# Substitutions in a nanobody directed at the toxin RelE

RelE is the toxin of a bacterial addiction module, or toxin–antitoxin pair. The target here was a RelE from the Microgenomates group, and its sequence may represent one domain of the protein.

Target sequence: MEKFKVFVKKSAVKSLRKFPKQIQNKVQQAILKHLTTRPHIADGKHIKKLTDGYRLRVGDYRIFYYIETKKVIVTAIERRTSTTY

The site comprised a strand near the target's amino terminus and the helices that follow it, where lysines and arginines lie among hydrophobic side chains. The nanobody met this surface with its third complementarity-determining region (CDR3), in which all the substitutions were made.

Starting nanobody: EVQLVESGGGVVQPGRSLRLSCAASGFTFRNYNMHWVRQAPGKGLEWIGNILGDGNTNYNPSLKSLVTISRDDSTNTLYLQMNSLRAEDTAIYYCARGLRYIPNIVYEDDDPEYWGKGTLVTVSS

The predicted pose of the binder on its target:
């Protein structure tokens, strides 16, 4: 299986650390599942192609990244602010 | 409760080697990246290096030739081997737990959340 190396930028690490531990685990597992294998496959459900990169959806959270050859650069991890309950 | 207990510090002569240990408990040790950090008198924290869950290591470039980090997942123990010690290596040495290890994921700045109390190493002439 072809593997991508995922680099999580400082700002994204800082955001990740602020989330509850259960969410940290879910985000980390989603990165492993989707971004180390097929980060460039936009299926409209998990991964969406954006103007300047990609977005991986994990529940209420969004992981923003771009791809350089065999590297995935995660630039931000954010909770979706438009969610209503 | 996460606990990290450093040991092996003390007074050593310049030129000697020293191995520090860190006993980990309260979490699944092999699942976490681990760090060594030191603080010399009157200075800020200096990152020494880390070791990932798979055994891969990364070092502070200024210290790379002087230190070796290893881990023993069967005994939940982190090690720091220091060689050719100098007076400037006098510091409190801390063991710290990083983020959860996930294969192929590297964190640019993994600020450890849980720290040990430290062990003092004094290199005296």
């Amino acid at each position: 299986m072809e593997k991508f190396k995922v680099f999580v930028k400082k700002s994204a690490v800082k955001s990740l650390r602020k989330f509850p531990k259960q969410i940290q685990n879910k985000v980390q597992q989603a990165i492993l599942k989707h971004l180390t294998t097929r980060p460039h496959i936009a299926d409209g459900k998990h991964i969406k192609k954006l103007t300047d990169g990609y977005r991986l959806r994990v529940g209420d959270y969004r992981i923003f990244y771009y791809i350089e050859t065999k590297k995935v650069i995660v630039t931000a991890i954010e909770r979706r602010t438009s969610t209503t309950y | 409760e996460v606990q990290l207990v450093e040991s092996g510090g003390g007074v050593v002569q310049p030129g000697r080697s020293l191995r520090l240990s860190c006993a980990a408990s309260g979490f699944t040790f092999r699942n976490y990246n681990m760090h060594w950090v030191r603080q010399a008198p009157g200075k800020g924290l200096e990152w020494i290096g880390n070791i990932l869950g798979d055994g891969n290591t990364n070092y502070n470039p200024s210290l790379k030739s002087l230190v070796t980090i290893s881990r023993d997942d069967s005994t939940n123990t982190l090690y720091l081997q220091m060689n050719s010690l100098r007076a400037e290596d006098t510091a409190i040495y801390y063991c710290a737990r990083g983020l959860r290890y996930i294969p192929n994921i590297v964190y640019e700045d993994d600020d450890p959340e849980y720290w040990g109390k430290g062990t003092l190493v004094t290199v005296s002439s």

The structures and binding outcomes described here are all computed predictions, with no affinity measurements behind them. Residues are numbered sequentially along each chain rather than by an antibody convention. Each variant was compared with its parent, the best design up to that point.

## Asparagine in place of Tyr107

Asparagine in place of Tyr107 was predicted to be neutral and was not adopted. The tyrosine lay against target Val8 and Val13 and hydrogen-bonded to target Gln28. Asparagine kept both valine contacts but lost the hydrogen bond. Nearby, binder Ile105 reached target Leu32, while binder Val106 left target Lys5.

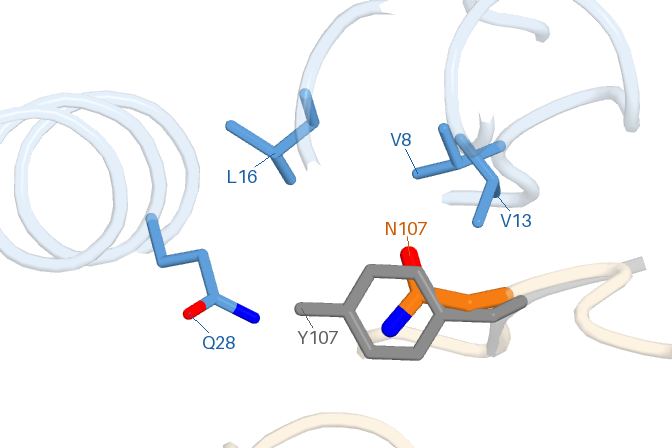
Asparagine (orange) in place of binder Tyr107 (gray), with target Val8, Val13, Leu16 and Gln28 (blue). Dashes in these pictures mark polar contacts in a single prediction; the description keeps to bonds found in a majority of the models.

## Aspartate in place of Glu108

Aspartate in place of Glu108 left predicted binding about the same, and the parent stood. Both acids made a backbone hydrogen bond with target Val8 and rested against Lys9 and Lys10. Aspartate exchanged a hydrogen bond to the Lys10 backbone for a salt bridge with Lys9, perhaps an even trade.

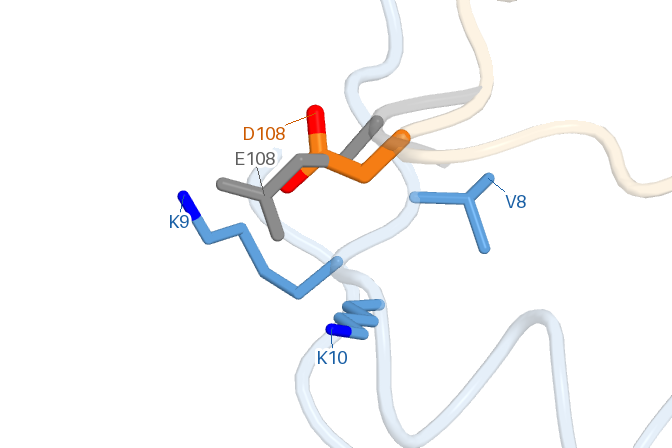
Aspartate in place of binder Glu108, with target Val8, Lys9 and Lys10.

## Glutamate in place of Asn104

Glutamate in place of Asn104 was also predicted to be neutral and was set aside. It preserved backbone pairing with target Val6 and contact with Thr36, adding a salt bridge to Lys3 and contact with Leu32. Binder Pro103 gained a backbone hydrogen bond to target Lys5. These additions brought no evident advantage.

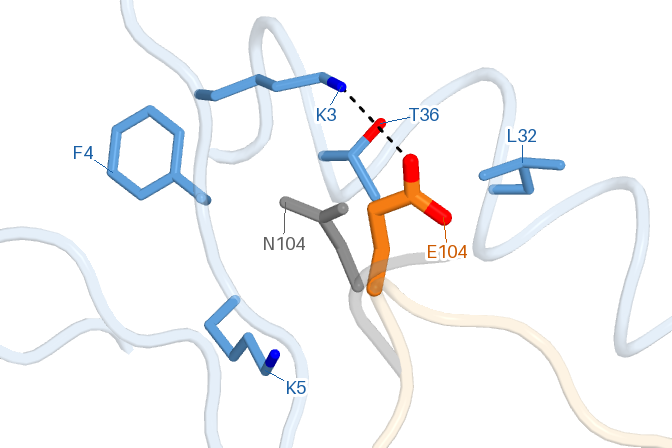
Glutamate in place of binder Asn104, with target Lys3, Lys5, Leu32 and Thr36.

## Tyrosine in place of Val106

Tyrosine in place of Val106 was predicted to improve binding, and this variant became the parent. Either residue paired its backbone with target Val6 and Val8 and laid its side chain against Lys5 and Phe7. The broader ring probably covered the lysine's aliphatic stem and the phenyl group more fully. Binder Ile105 gained contact with target Leu32, while binder Asn104 lost target Thr36.

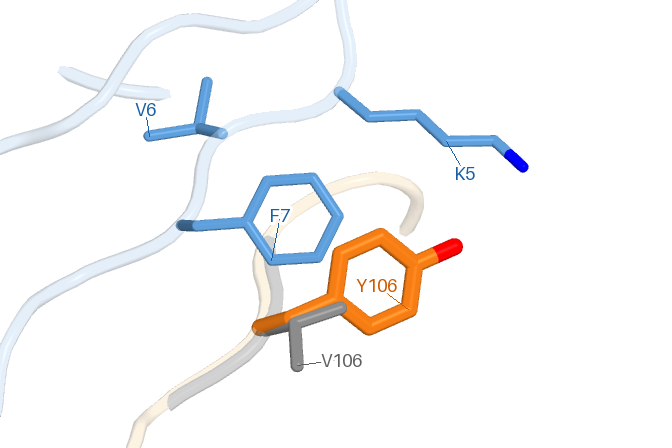
Tyrosine in place of binder Val106, with target Lys5, Val6 and Phe7.

## Glutamate in place of Tyr106

With glutamate in place of Tyr106, the nanobody was predicted to bind worse, so tyrosine stayed. Backbone pairing survived, but packing against target Lys5 and Phe7 did not, suggesting that this patch rewards nonpolar coverage more than opposite charge. Binder Glu108 picked up target Phe7 but lost a salt bridge it made to Lys9 in the parent.

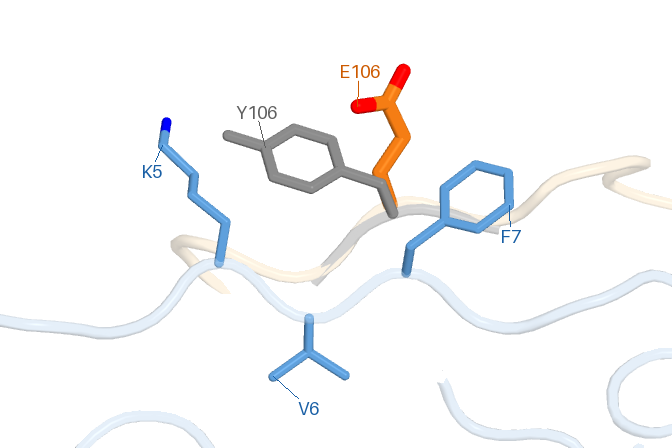
Glutamate in place of binder Tyr106, with target Lys5, Val6 and Phe7.

## Serine in place of Arg100

Serine in place of Arg100 made little difference to predicted binding and was not retained. Although hydrogen-bonded to the target in the starting model, the arginine only grazed target Asn25, Gln28 and Gln29 in this parent. Serine brushed Gln28 alone, so there was apparently little to lose.

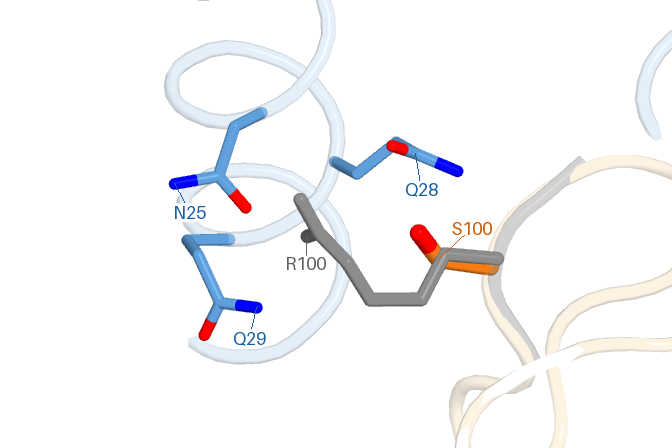
Serine in place of binder Arg100, with target Asn25, Gln28 and Gln29.

## Methionine in place of Ile105

Methionine in place of Ile105 was predicted to be neutral, leaving the parent unchanged. Isoleucine sat against target Ile31 and Leu32, methionine against Val8 and Ile31. This hydrophobic patch seemed to accept either shape.

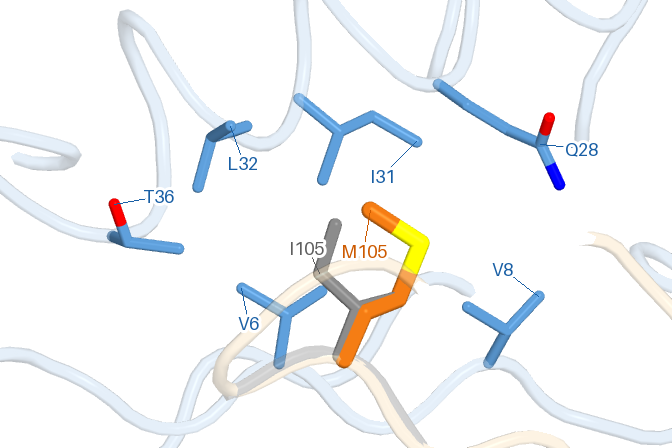
Methionine in place of binder Ile105, with target Val8, Ile31 and Leu32.

## Threonine in place of Tyr107

Threonine in place of Tyr107 was predicted to be strongly deleterious and was discarded. The variant could not be placed reliably on the target, so its contacts are unknown. A short, β-branched residue may fit poorly where tyrosine met target Val8, Val13 and Gln28. Size alone is an insufficient explanation, since asparagine had been tolerated in the earlier parent.

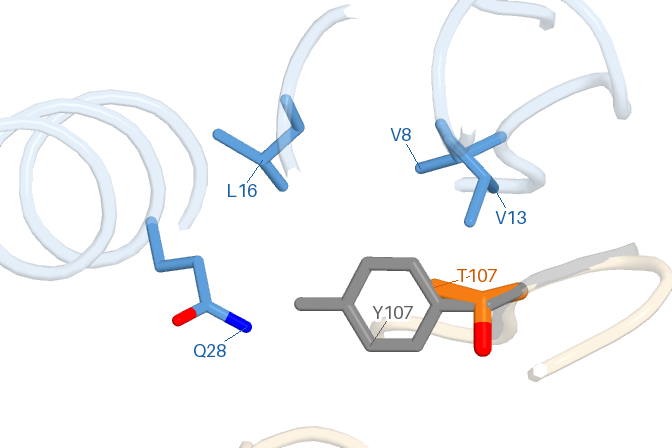
Threonine in place of binder Tyr107, with target Val8, Val13, Leu16 and Gln28.

## Lysine in place of Asp109

Lysine in place of Asp109 was predicted to be beneficial and was carried forward. Aspartate had touched target Lys10 and formed a salt bridge with it, whereas lysine kept only the contact. The contacts do not explain why losing an ion pair and approaching a like charge should have helped.

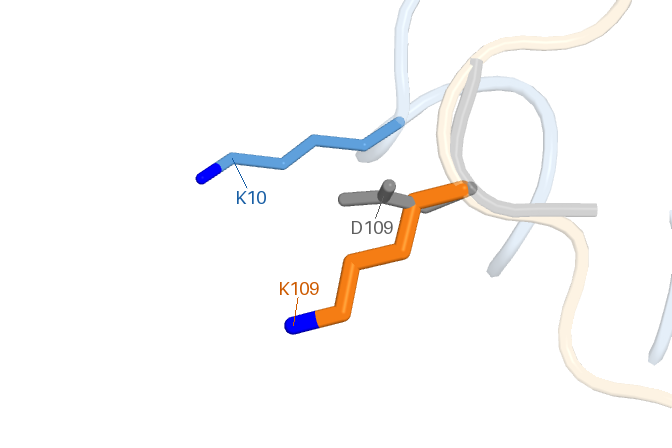
Lysine in place of binder Asp109, with target Lys10.

## Valine in place of Tyr106

Valine in place of Tyr106, now alongside binder Lys109, was predicted to impair binding and was dropped. Valine touched the same target residues, Lys5 and Phe7, and kept the backbone pairing, although binder Leu99 lost target Leu16. The result again suggested that the ring made fuller use of the same partners.

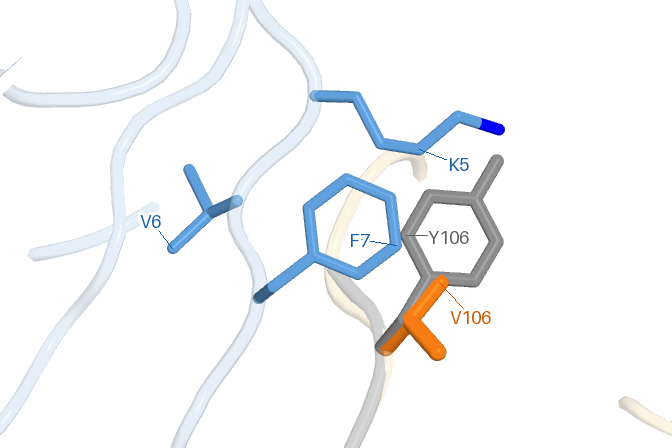
Valine in place of binder Tyr106, with target Lys5, Val6 and Phe7.

## Alanine in place of Leu99

The variant with alanine in place of Leu99 was predicted to bind far worse, and leucine was kept. Leucine had rested on helical target residues Leu16 and Arg17, while alanine scarcely reached Arg17. The backbone of binder Asp111 also lost its hydrogen bond to that arginine. Leucine may therefore both bury nonpolar surface and steady Arg17 for other partners.

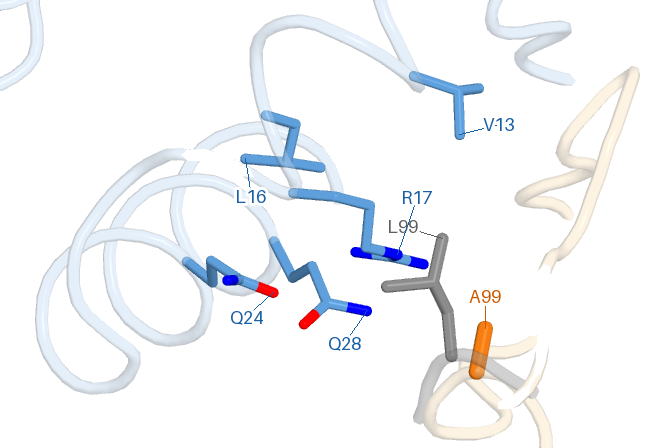
Alanine in place of binder Leu99, with target Val13, Leu16 and Arg17.

## Tyrosine in place of Glu108

Tyrosine in place of Glu108 was predicted to be deleterious and went no further. It lay against target Phe7, Val8 and Lys9, with backbone pairing intact. However, it gave up glutamate's salt bridge to Lys9, contact with Lys10 and hydrogen bond to the Lys10 backbone. Together with the tolerated aspartate, this suggested a preference for a carboxylate.

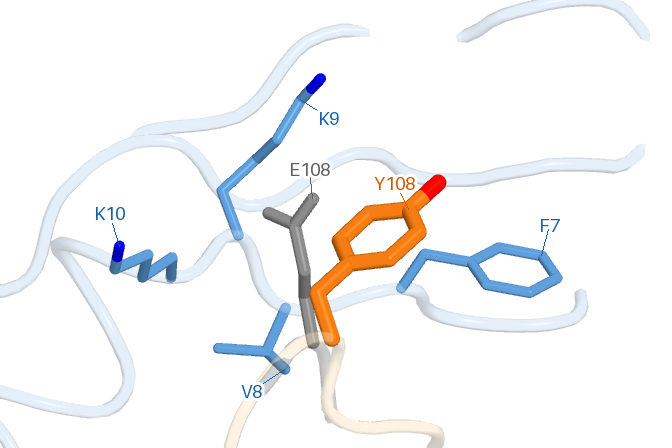
Tyrosine in place of binder Glu108, with target Phe7, Val8, Lys9 and Lys10.

## Glutamate in place of Tyr106, alongside Lys109

In the parent carrying Lys109, glutamate in place of Tyr106 was again predicted to impair binding and was rejected. As before, the backbone bonds persisted while packing against target Lys5 and Phe7 disappeared. A new contact between binder Glu108 and target Phe7 apparently did not compensate.

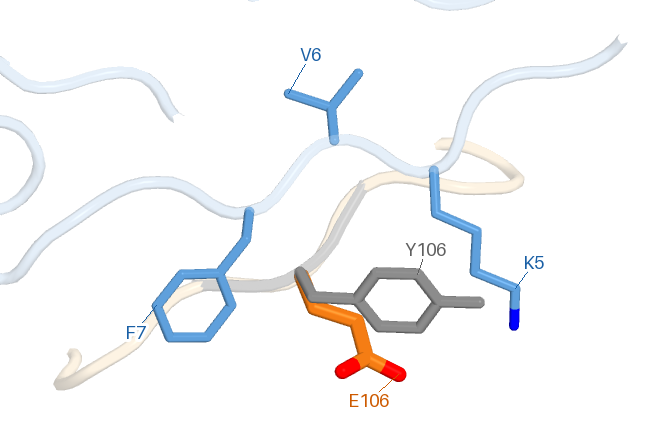
Glutamate in place of binder Tyr106, with target Lys5, Val6 and Phe7.

## Aspartate in place of Glu113

Aspartate in place of Glu113 was predicted to be neutral, so glutamate remained. The shorter acid preserved the salt bridge to target Lys21 and added both contact and a salt bridge with Arg17. Binder Leu99 lost target Leu16, which may have offset any gain.

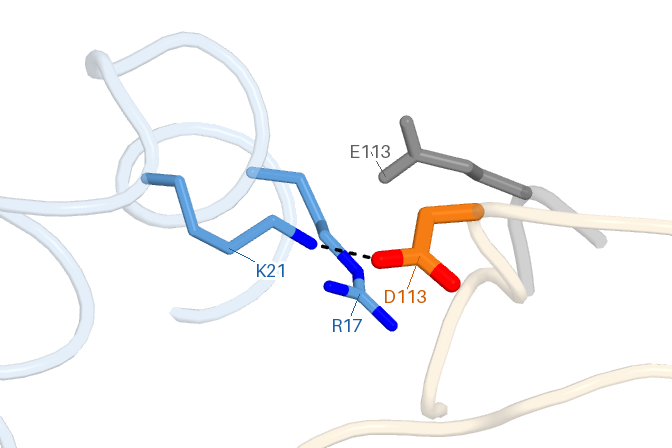
Aspartate in place of binder Glu113, with target Arg17 and Lys21.

## Serine in place of Pro112

Serine in place of Pro112 was predicted to weaken binding and was not kept. Both residues made only glancing contact with target Arg17, so the interface offers no direct explanation. Proline's restricted backbone may help hold the loop in shape.

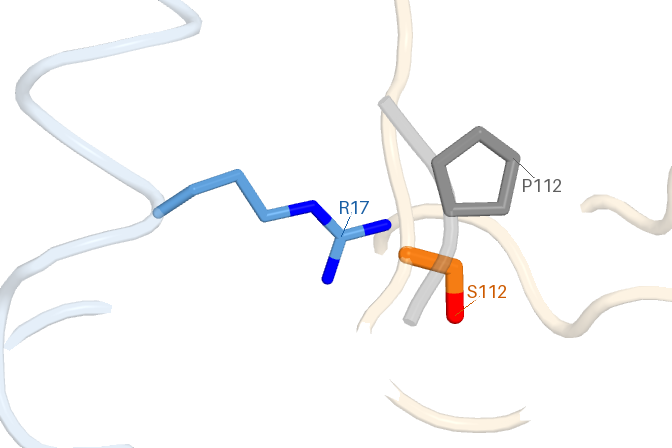
Serine in place of binder Pro112, with target Arg17.

## Alanine in place of Tyr106

Alanine in place of Tyr106 was predicted to impair binding severely, and the parent stood. Its backbone still paired with target Val6 and Val8, but its methyl group covered neither Lys5 nor Phe7, although binder Glu108 gained contact with the latter. Backbone pairing here seemed to need support from a substantial side chain.

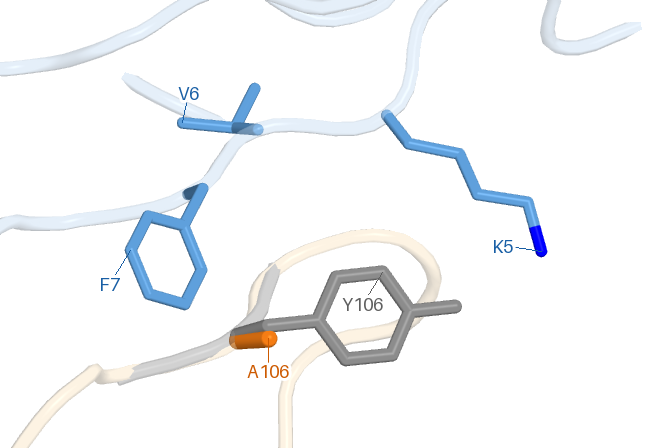
Alanine in place of binder Tyr106, with target Lys5, Val6 and Phe7.

## Leucine in place of Tyr107

With leucine in place of Tyr107, predicted binding was far worse, and tyrosine was retained. Leucine still met target Val8 and Val13 but could not hydrogen-bond to Gln28, and binder Leu99 lost target Leu16. Asparagine had lost the same bond without penalty, so side-chain shape, polarity or the different parent may have mattered.

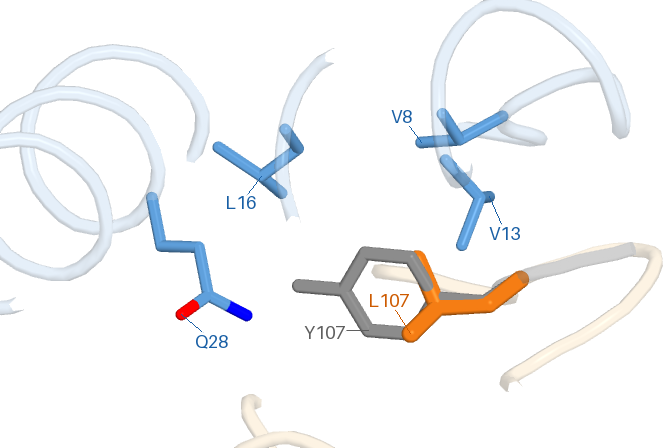
Leucine in place of binder Tyr107, with target Val8, Val13, Leu16 and Gln28.

## Arginine in place of Gly98

Arginine in place of Gly98 was predicted to be highly deleterious and was discarded. Glycine had lightly touched target Arg17, and the variant yielded no dependable model of the complex. Crowding, repulsion between the arginines and loss of a backbone conformation accessible to glycine are all possible causes.

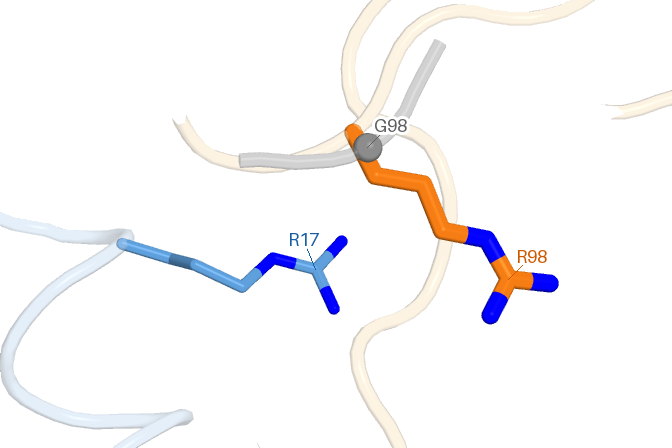
Arginine in place of binder Gly98, with target Arg17.

## Tyrosine in place of Asp111

The variant with tyrosine in place of Asp111 was predicted to bind better and was adopted. Aspartate had contributed only a backbone hydrogen bond to target Arg17. Tyrosine kept it and also lay across Val13, Lys14 and Arg17 on the target helix. Covering the valine and the stems of the basic residues probably outweighed binder Leu99's loss of target Leu16.

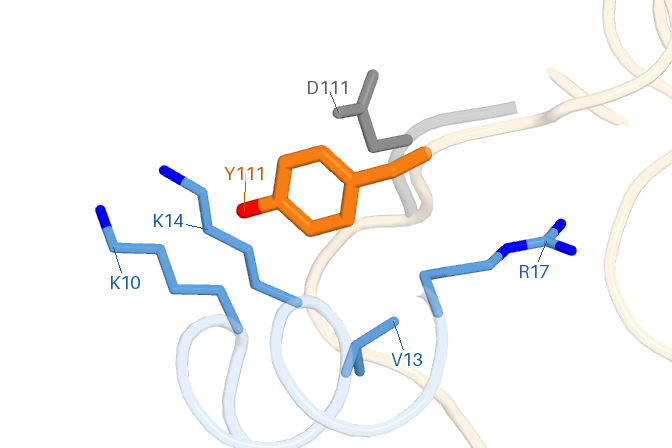
Tyrosine in place of binder Asp111, with target Lys10, Val13, Lys14 and Arg17.

## The nanobody with Tyr106, Lys109 and Tyr111

The best design of the series carried tyrosine in place of Val106, lysine in place of Asp109 and tyrosine in place of Asp111. It was predicted to bind far better than the starting nanobody, and its interface was modelled with confidence.

Final nanobody: EVQLVESGGGVVQPGRSLRLSCAASGFTFRNYNMHWVRQAPGKGLEWIGNILGDGNTNYNPSLKSLVTISRDDSTNTLYLQMNSLRAEDTAIYYCARGLRYIPNIYYEKDYPEYWGKGTLVTVSS

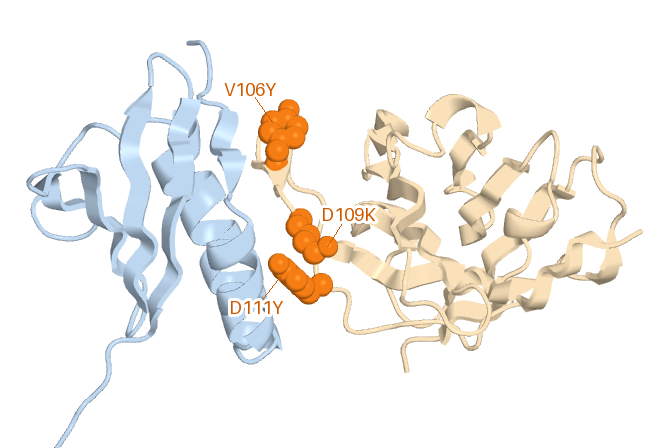
The final complex, with the target pale blue, the binder pale orange and side chains that differ from the start as orange spheres.

## What this target wants from a binder

The predictions favor a CDR3 whose backbone pairs with target Val6 and Val8 through binder positions 104, 106 and 108, supported by broad nonpolar contacts. Tyrosine was preferred at 106, over target Lys5 and Phe7, and at 111, over target Val13, Lys14 and Arg17. Leucine suited position 99, against target Arg17, and either isoleucine or methionine suited 105. Tyrosine was the safest choice at 107, although asparagine was tolerated in the starting design.

The predicted charge preferences were local. Acids suited binder positions 108 and 113, near target Lys9 and Lys21, and binder Asp110, which was never varied, formed a salt bridge with target Arg17. Yet lysine was favored over aspartate at 109, and extra salt bridges from 104 or 113 brought no clear benefit.

The predictions argue against alanine at binder position 99, alanine, valine or glutamate at 106, threonine or leucine at 107, and tyrosine at 108. They also favor keeping binder Gly98 and Pro112, which hardly touched the target but may shape the loop that does.